# Tuning a minibinder against a roadblock/LC7 protein

The target is a roadblock/LC7 domain-containing protein from Geobacteraceae. The binder is a 93-residue miniprotein.

Target sequence: MAEQNSNPPESTESAAPAPQAALRQSLERLLKVPGVTLAVMSDQNGIPLDDQDDRGQSLAAQGKVLMEGAILAGKTMGVGESKSVAVHDHNGRMLVYTLDARYLHISVTKDVKLALVEAAISKVLATGS

Starting binder: SESLEEWERRLEELFKKDPKTMKELRELAKKAKTDPKAREEYKKAVKRFVKKYKPDVDDDDIDDLIDANGGGIIFPAPGGGIIGVAPLEDYED

Backbone model:
């Protein structure tokens, strides 16, 4: 009781995996956006930053390929590197963002406009500062 | 099944066909970021351009991608869909 209760705070700051907890909280907020069915954060190799099942791993892998293609297309068009990617495909809809050298991958239902989902995601990301 | 190298060649072929249209689209896309009237002109121009290489694309899907990207660039995606791209930053000063 005493040690668990009495706050041994002195050692936690240097070893705490706070980024993982903040990551989960941010992803949970994104999942509450209407139309979003999956949200995964990955490194630039498309490797999820947290534990993911096959669906999450596949989403991150697809999003990495899409972002690489978008960067190439932006260079080809002379407009610079891509900030974000939106895809309409017969299999589904998807958003990918570059955030601090990481990728955020969002799967979206066919029943909603990506522009509306993007606006809601931007609000979530802005309030998470 | 399409590799990034194959996709790059397809984009180069597309952009070589009509460099004047590409310049016009780029100029409209820049204005469309901040001007709603320019955005509507951009949507019309993008539809004419995209329909040349993918004539069955739904006009509403093009509108949605442009609105989602704030006026970004629209072109074919790897694997046959359409993709909208927003640049990381403006290069104008």
């Amino acid at each position: 009781m005493a040690e668990q209760n009495s706050n041994p705070p002195e050692s936690t700051e240097s070893a705490a995996p706070a980024p993982q907890a903040a990551l989960r909280q941010s992803l949970e907020r994104l999942l509450k956006v209407p139309g979003v069915t999956l949200a995964v954060m990955s490194d630039q190799n498309g490797i999820p930053l947290d534990d993911q099942d096959d669906r999450g791993q596949s989403l991150a892998a697809q999003g990495k390929v899409l972002m690489e293609g978008a960067i190439l297309a932006g260079k080809t068009m002379g407009v610079g590197e891509s900030k974000s990617v939106a895809v309409h495909d017969h299999n589904g809809r998807m958003l990918v963002y570059t955030l601090d050298a990481r990728y955020l991958h969002i799967s979206v239902t066919k029943d909603v406009k990506l522009a509306l989902v993007e606006a809601a995601i931007s609000k979530v990301l802005a309030t998470g500062s | 099944s399409e590799s990034l190298e194959e996709w790059e060649r397809r984009l180069e072929e597309l952009f070589k066909k009509d460099p004047k249209t590409m310049k016009e689209l780029r100029e409209l896309a820049k204005k469309a970021k901040t001007d709603p009237k320019a955005r509507e002109e951009y949507k019309k121009a993008v539809k004419r351009f995209v329909k040349k290489y993918k004539p069955d694309v739904d006009d509403d899907d093009i509108d949605d991608l442009i609105d989602a990207n704030g006026g970004g660039i629209i072109f074919p995606a790897p694997g046959g869909g359409i993709i909208g791209v927003a640049p990381l930053e403006d290069y104008e000063d």

The site on the target includes a helix spanning V65 to M77, a loop carrying V79 and E81, a strand from K83 to D89, and a neighbouring patch formed by R93, L114 and A115. The binder covers the helix with hydrophobic side chains, pairs its second strand with the target's strand, and lays its fourth helix over the patch.

All structures and binding changes here are computed predictions, not measurements. Each mutant is built on, and compared with, the best design so far: the incumbent.

## 1. L65M and E89L

This pair is predicted to bind far worse. Originally, L65 in the binder's fourth helix rests against target A86, V87 and H88, while the loop residue E89 skims target V79. The mutant cannot be placed on the target with confidence, so there are no new contacts to interpret and neither swap can be singled out.

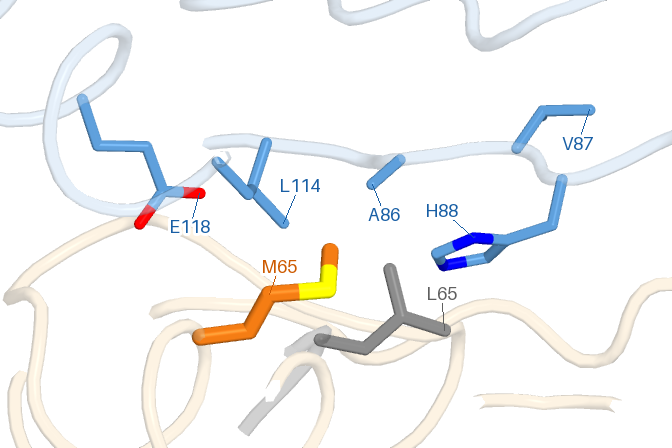
Binder swap L65M near target A86, V87 and H88, with the old side chain in gray, the new one in orange and target residues in blue. Only one of the repeated predictions is pictured each time, with dashes for its possible hydrogen bonds; the text counts only contacts that most of the models share.

## 2. R26K and Y91F

Predicted binding is essentially unchanged. In the second helix, R26 leans on target V79, whereas lysine only brushes M77 and G78. The loop residue Y91 meets target V79 and G80, but phenylalanine finds no lasting partner. These contacts seem dispensable here, and the starting design remains the incumbent.

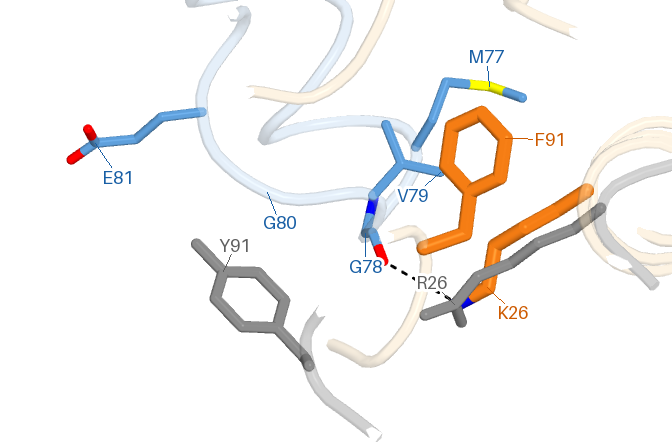
R26K and Y91F beside the target stretch from M77 to E81.

## 3. S3T and N69M

The modelled interface improves. Position 3, in the first helix, stays clear of the target. In the fourth helix, N69 hardly reaches target S84 and A86, while methionine settles against A86. Covering that small nonpolar residue plausibly helps, though the swaps are not tested separately. Both are kept, despite a lost hydrogen bond between binder D61 and target H88.

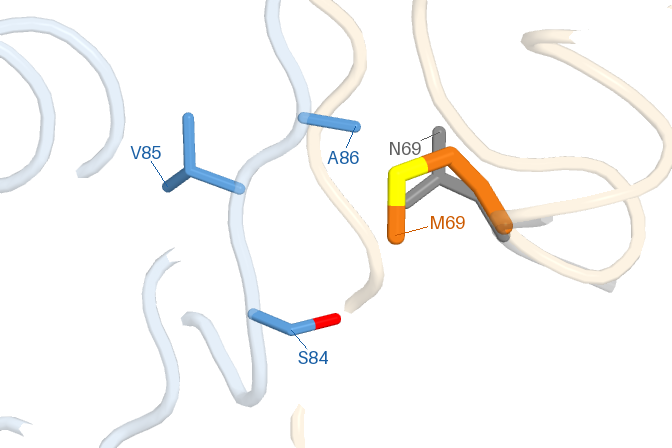
N69M next to target S84, V85 and A86.

## 4. E8K and L88K

These swaps are expected to enhance affinity. In the first helix, K8 touches target L72 less than glutamate did. In the loop after the second strand, K88 retains leucine's backbone hydrogen bond to target E81 and its contacts with E81 and K83, and adds a salt bridge to E81. That charge pairing is a likely contributor. Both lysines join the incumbent.

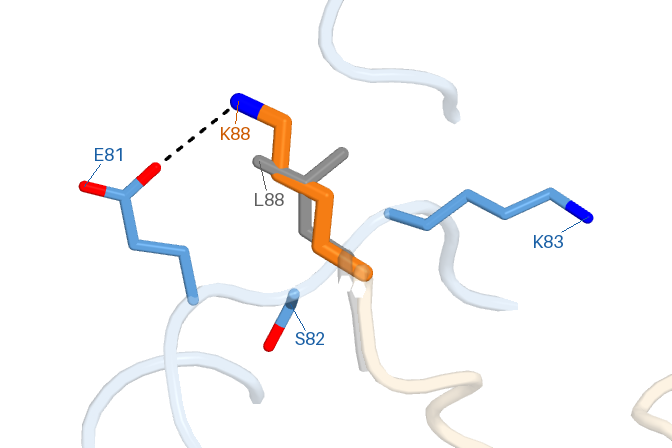
L88K alongside target E81, S82 and K83.

## 5. M69Y and F75H

Predicted binding is sharply reduced. Y69 keeps methionine's contacts and adds hydrogen bonds to target S84 and the backbone of V85 and A86. In the first strand, however, H75 largely gives up phenylalanine's hold on target A73, and binder D64 loses its hydrogen bond to the target A115 backbone. The new bonds apparently cannot offset weaker packing and lost contacts elsewhere.

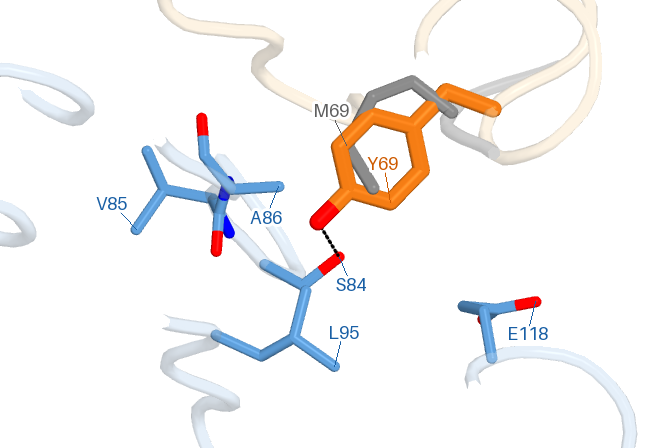
M69Y with target S84, V85, A86, L95 and E118.

## 6. W7F and R26K

This mutant is predicted to bind worse. F7 sits over target G69 as tryptophan did, and K26 preserves arginine's hydrogen bond to the target M77 backbone while also touching G78. The contacts offer no clear explanation, although a smaller ring may cover the flat surface at a glycine less well.

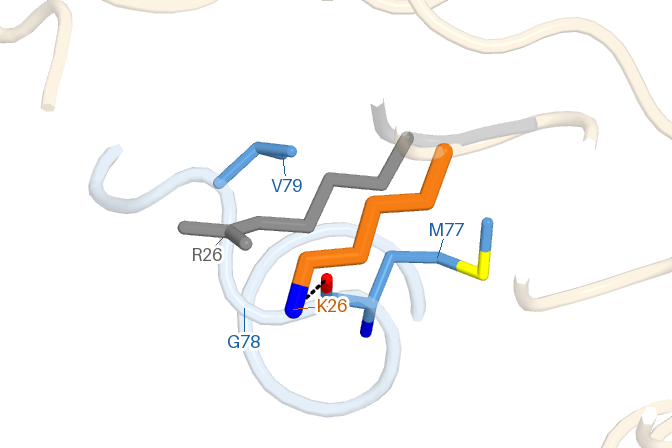
R26K near target M77, G78 and V79.

## 7. F15W and I73Y

With these larger side chains, the modelled interface deteriorates. W15, in the first helix, adds target A73 to phenylalanine's partners, T76 and M77. Y73, in the first strand, meets target M77 and V79 just as isoleucine did. No contact loss accounts for the result, but both positions border M77 and the extra bulk may crowd it.

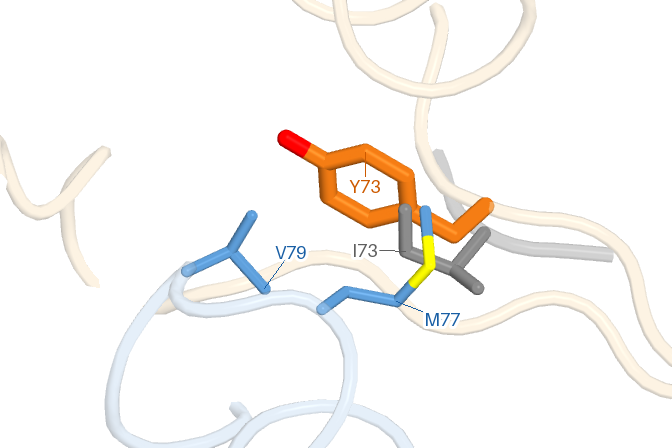
I73Y facing target M77 and V79.

## 8. L25D and L65Y

Predicted affinity stays about level. D25, in the second helix, gives up leucine's faint contact with target M77, while Y65 keeps leucine's partners, target A86 and H88. The salt bridge to target R93 passes from binder D61 to D64. Position 65 appears to have room for a ring, but neither swap is adopted.

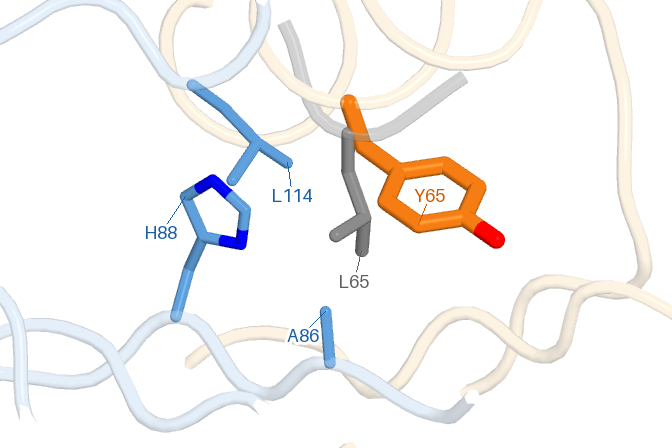
L65Y against target A86, H88 and L114.

## 9. A68P and K88L

Together these are predicted to impair binding severely. A68 nestles against target L114 and A115, whereas proline contacts A115 and E118, and binder D64 loses its bond to the A115 backbone. Proline lacks a backbone NH and may distort the fourth helix. Restoring L88 also removes the salt bridge to target E81, so both swaps are suspects.

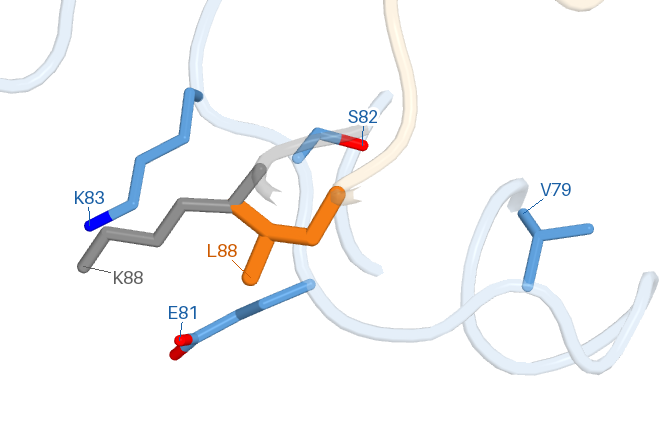
K88L beside target V79, E81, S82 and K83.

## 10. R10Y

This single swap is predicted to improve binding. Neither arginine nor tyrosine makes a sustained target contact from this first-helix position, so the contacts do not explain the gain. An indirect effect on the binder's own structure is possible. Y10 carries forward.

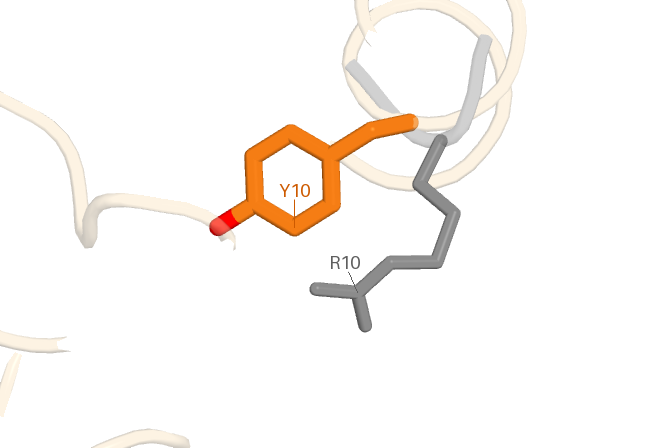
R10Y, with no target residue close enough to be drawn.

## 11. I82Q

The swap is expected to reduce affinity greatly. In the second strand, I82 forms a backbone hydrogen bond with target H88 and also lies against that residue. Glutamine keeps the bond but loses the packing. This suggests that strand pairing alone is not enough here, and that the branched nonpolar side chain matters too.

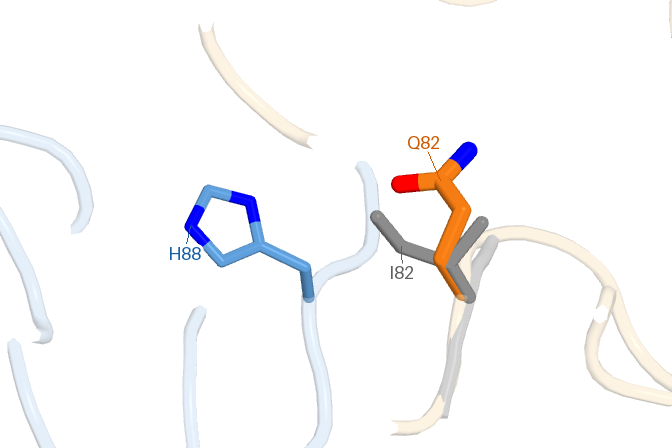
I82Q next to target H88.

## 12. D61A and L65K

The mutant is predicted to bind much worse. A61, in the fourth helix, still touches target H88 but cannot form aspartate's salt bridge to R93. K65 keeps leucine's contact with target A86, reaches L114 and pairs with E118. Placing a charge among nonpolar residues may cost more than the new salt bridge returns, though losing D61 could also contribute.

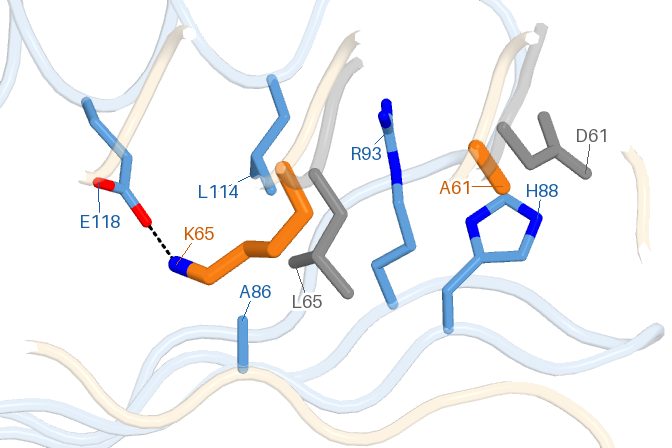
L65K and D61A among target A86, H88, R93, L114 and E118.

## 13. M22L and I83L

Predicted binding is reduced. L22, in the second helix, maintains methionine's contact with target M77. In the second strand, I83 touches target L66 and V87, but leucine trades both for V85. Isoleucine's branching near the backbone generally suits strands and may fit this spot better, though the pair does not isolate that effect.

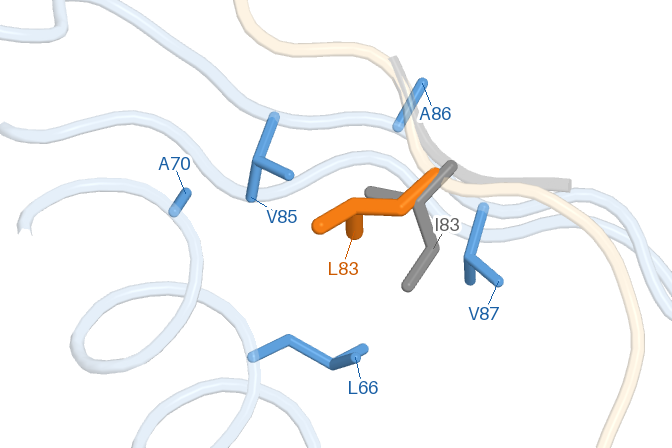
I83L near target L66, V85 and V87.

## 14. L65M and Y91F

This combination is predicted to bind better. Where L65 touches target A86, the longer, flexible methionine also reaches V87 and L114, plausibly filling the space between strand and patch. F91 keeps tyrosine's contact with target V79, and binder D61 loses its salt bridge to R93.

Both swaps enter the incumbent. L65M was also in mutant 1, which casts suspicion on E89L there, although the surrounding sequence has since changed.

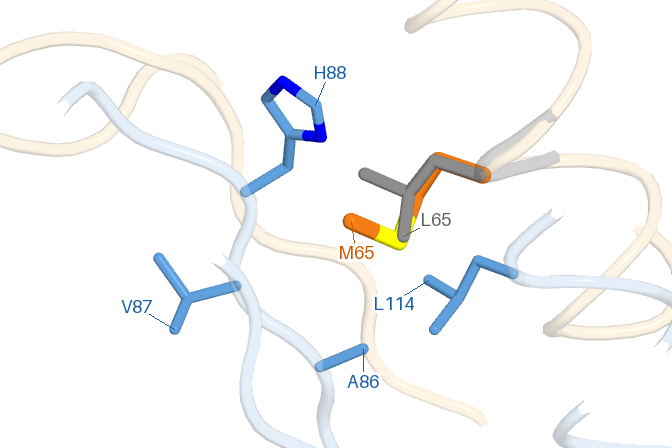
L65M with target A86, V87, H88 and L114.

## 15. D64K and A86M

The modelled interface deteriorates badly. Binder D64 forms a salt bridge with target R93, touches K113 and L114, and accepts hydrogen bonds from the L114 and A115 backbone. Lysine loses all of this and merely grazes the like-charged R93. Binder M86 preserves the strand's backbone bonds to target K83 and S84, so the charge reversal is the likelier cause.

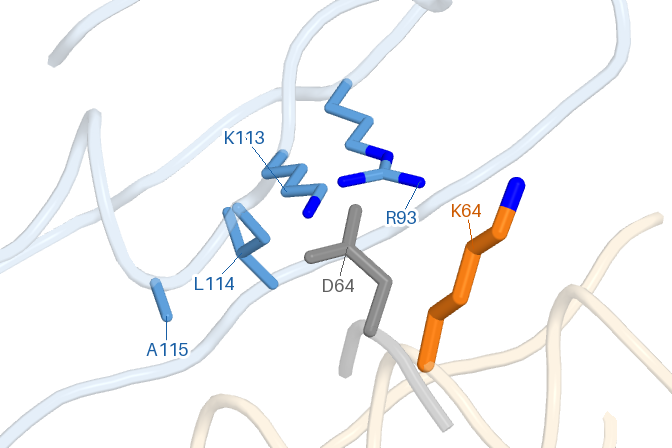
D64K near target R93, K113, L114 and A115.

## 16. M69L and P87K

A large drop in affinity is expected. L69 still contacts target A86, as methionine did. At the end of the second strand, P87 rests on target V79, but lysine only skims the area, and binder K88 loses its backbone bond to target E81. Proline's rigidity may be what holds this segment in place.

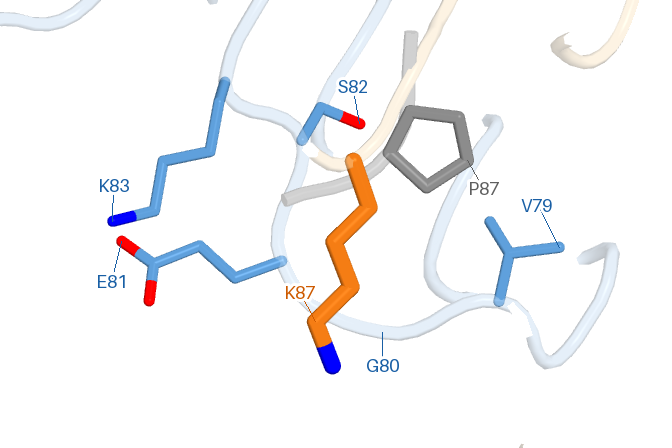
P87K beside the target stretch from V79 to K83.

## 17. D64E

Predicted binding is greatly reduced. Glutamate keeps the salt bridge to target R93 and the hydrogen bond to the L114 backbone, but loses the bond to A115. Binder R26 also loses its bond to the target G78 backbone. Since the charge is the same, aspartate's shorter reach appears to be what suits this site.

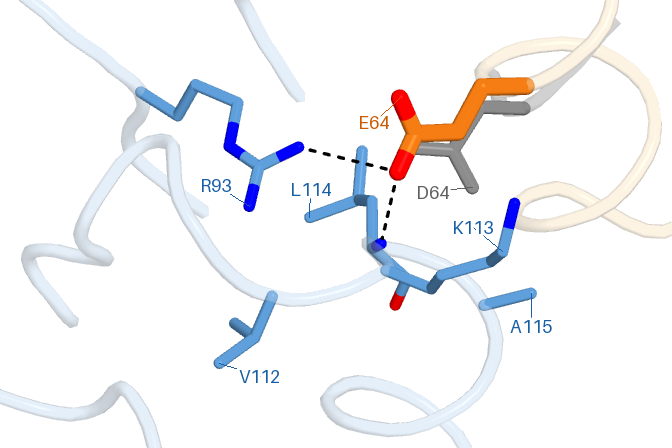
D64E with target R93, V112, K113, L114 and A115.

## What this target wants

The best design is mutant 14, carrying S3T, E8K, R10Y, L65M, N69M, L88K and Y91F. It is predicted to bind far better than the starting design, with a confidently modelled interface.

Final binder: SETLEEWKRYLEELFKKDPKTMKELRELAKKAKTDPKAREEYKKAVKRFVKKYKPDVDDDDIDDMIDAMGGGIIFPAPGGGIIGVAPKEDFED

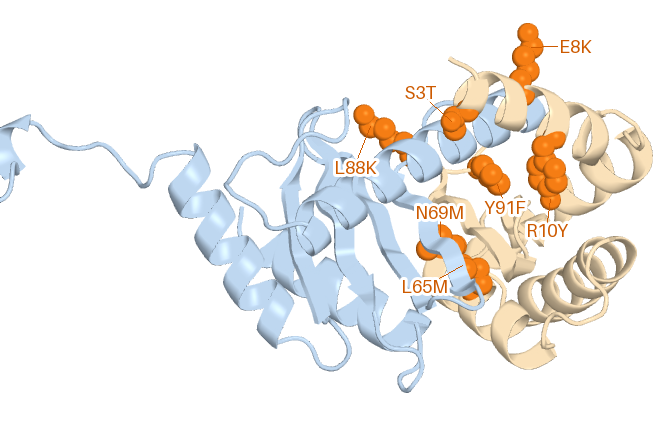
The final complex, with the target in pale blue, the binder in pale orange and side chains that differ from the start as orange spheres.

The predictions favor a binder that pairs its strand with the target's through the backbone of positions 82, 84 and 86, with nonpolar support from I82, I83 and P87. Over the target's helix, they favor keeping the hydrophobic set of binder W7, F15, M22, I73 and F75.

On the binder's fourth helix, the preferred arrangement is aspartate at 64, facing target R93 and the L114–A115 backbone, with a small alanine at 68 and flexible methionines at 65 and 69 covering target A86. Lysine at binder position 88 complements target E81.

The clearest things to avoid, each tested alone, are lengthening D64 and putting polar glutamine at 82. Paired swaps also caution against positive charge at 64 or 65, proline at 68, replacing P87, and extra bulk around target M77. Added hydrogen bonds or salt bridges do not guarantee a predicted gain when existing contacts are disturbed.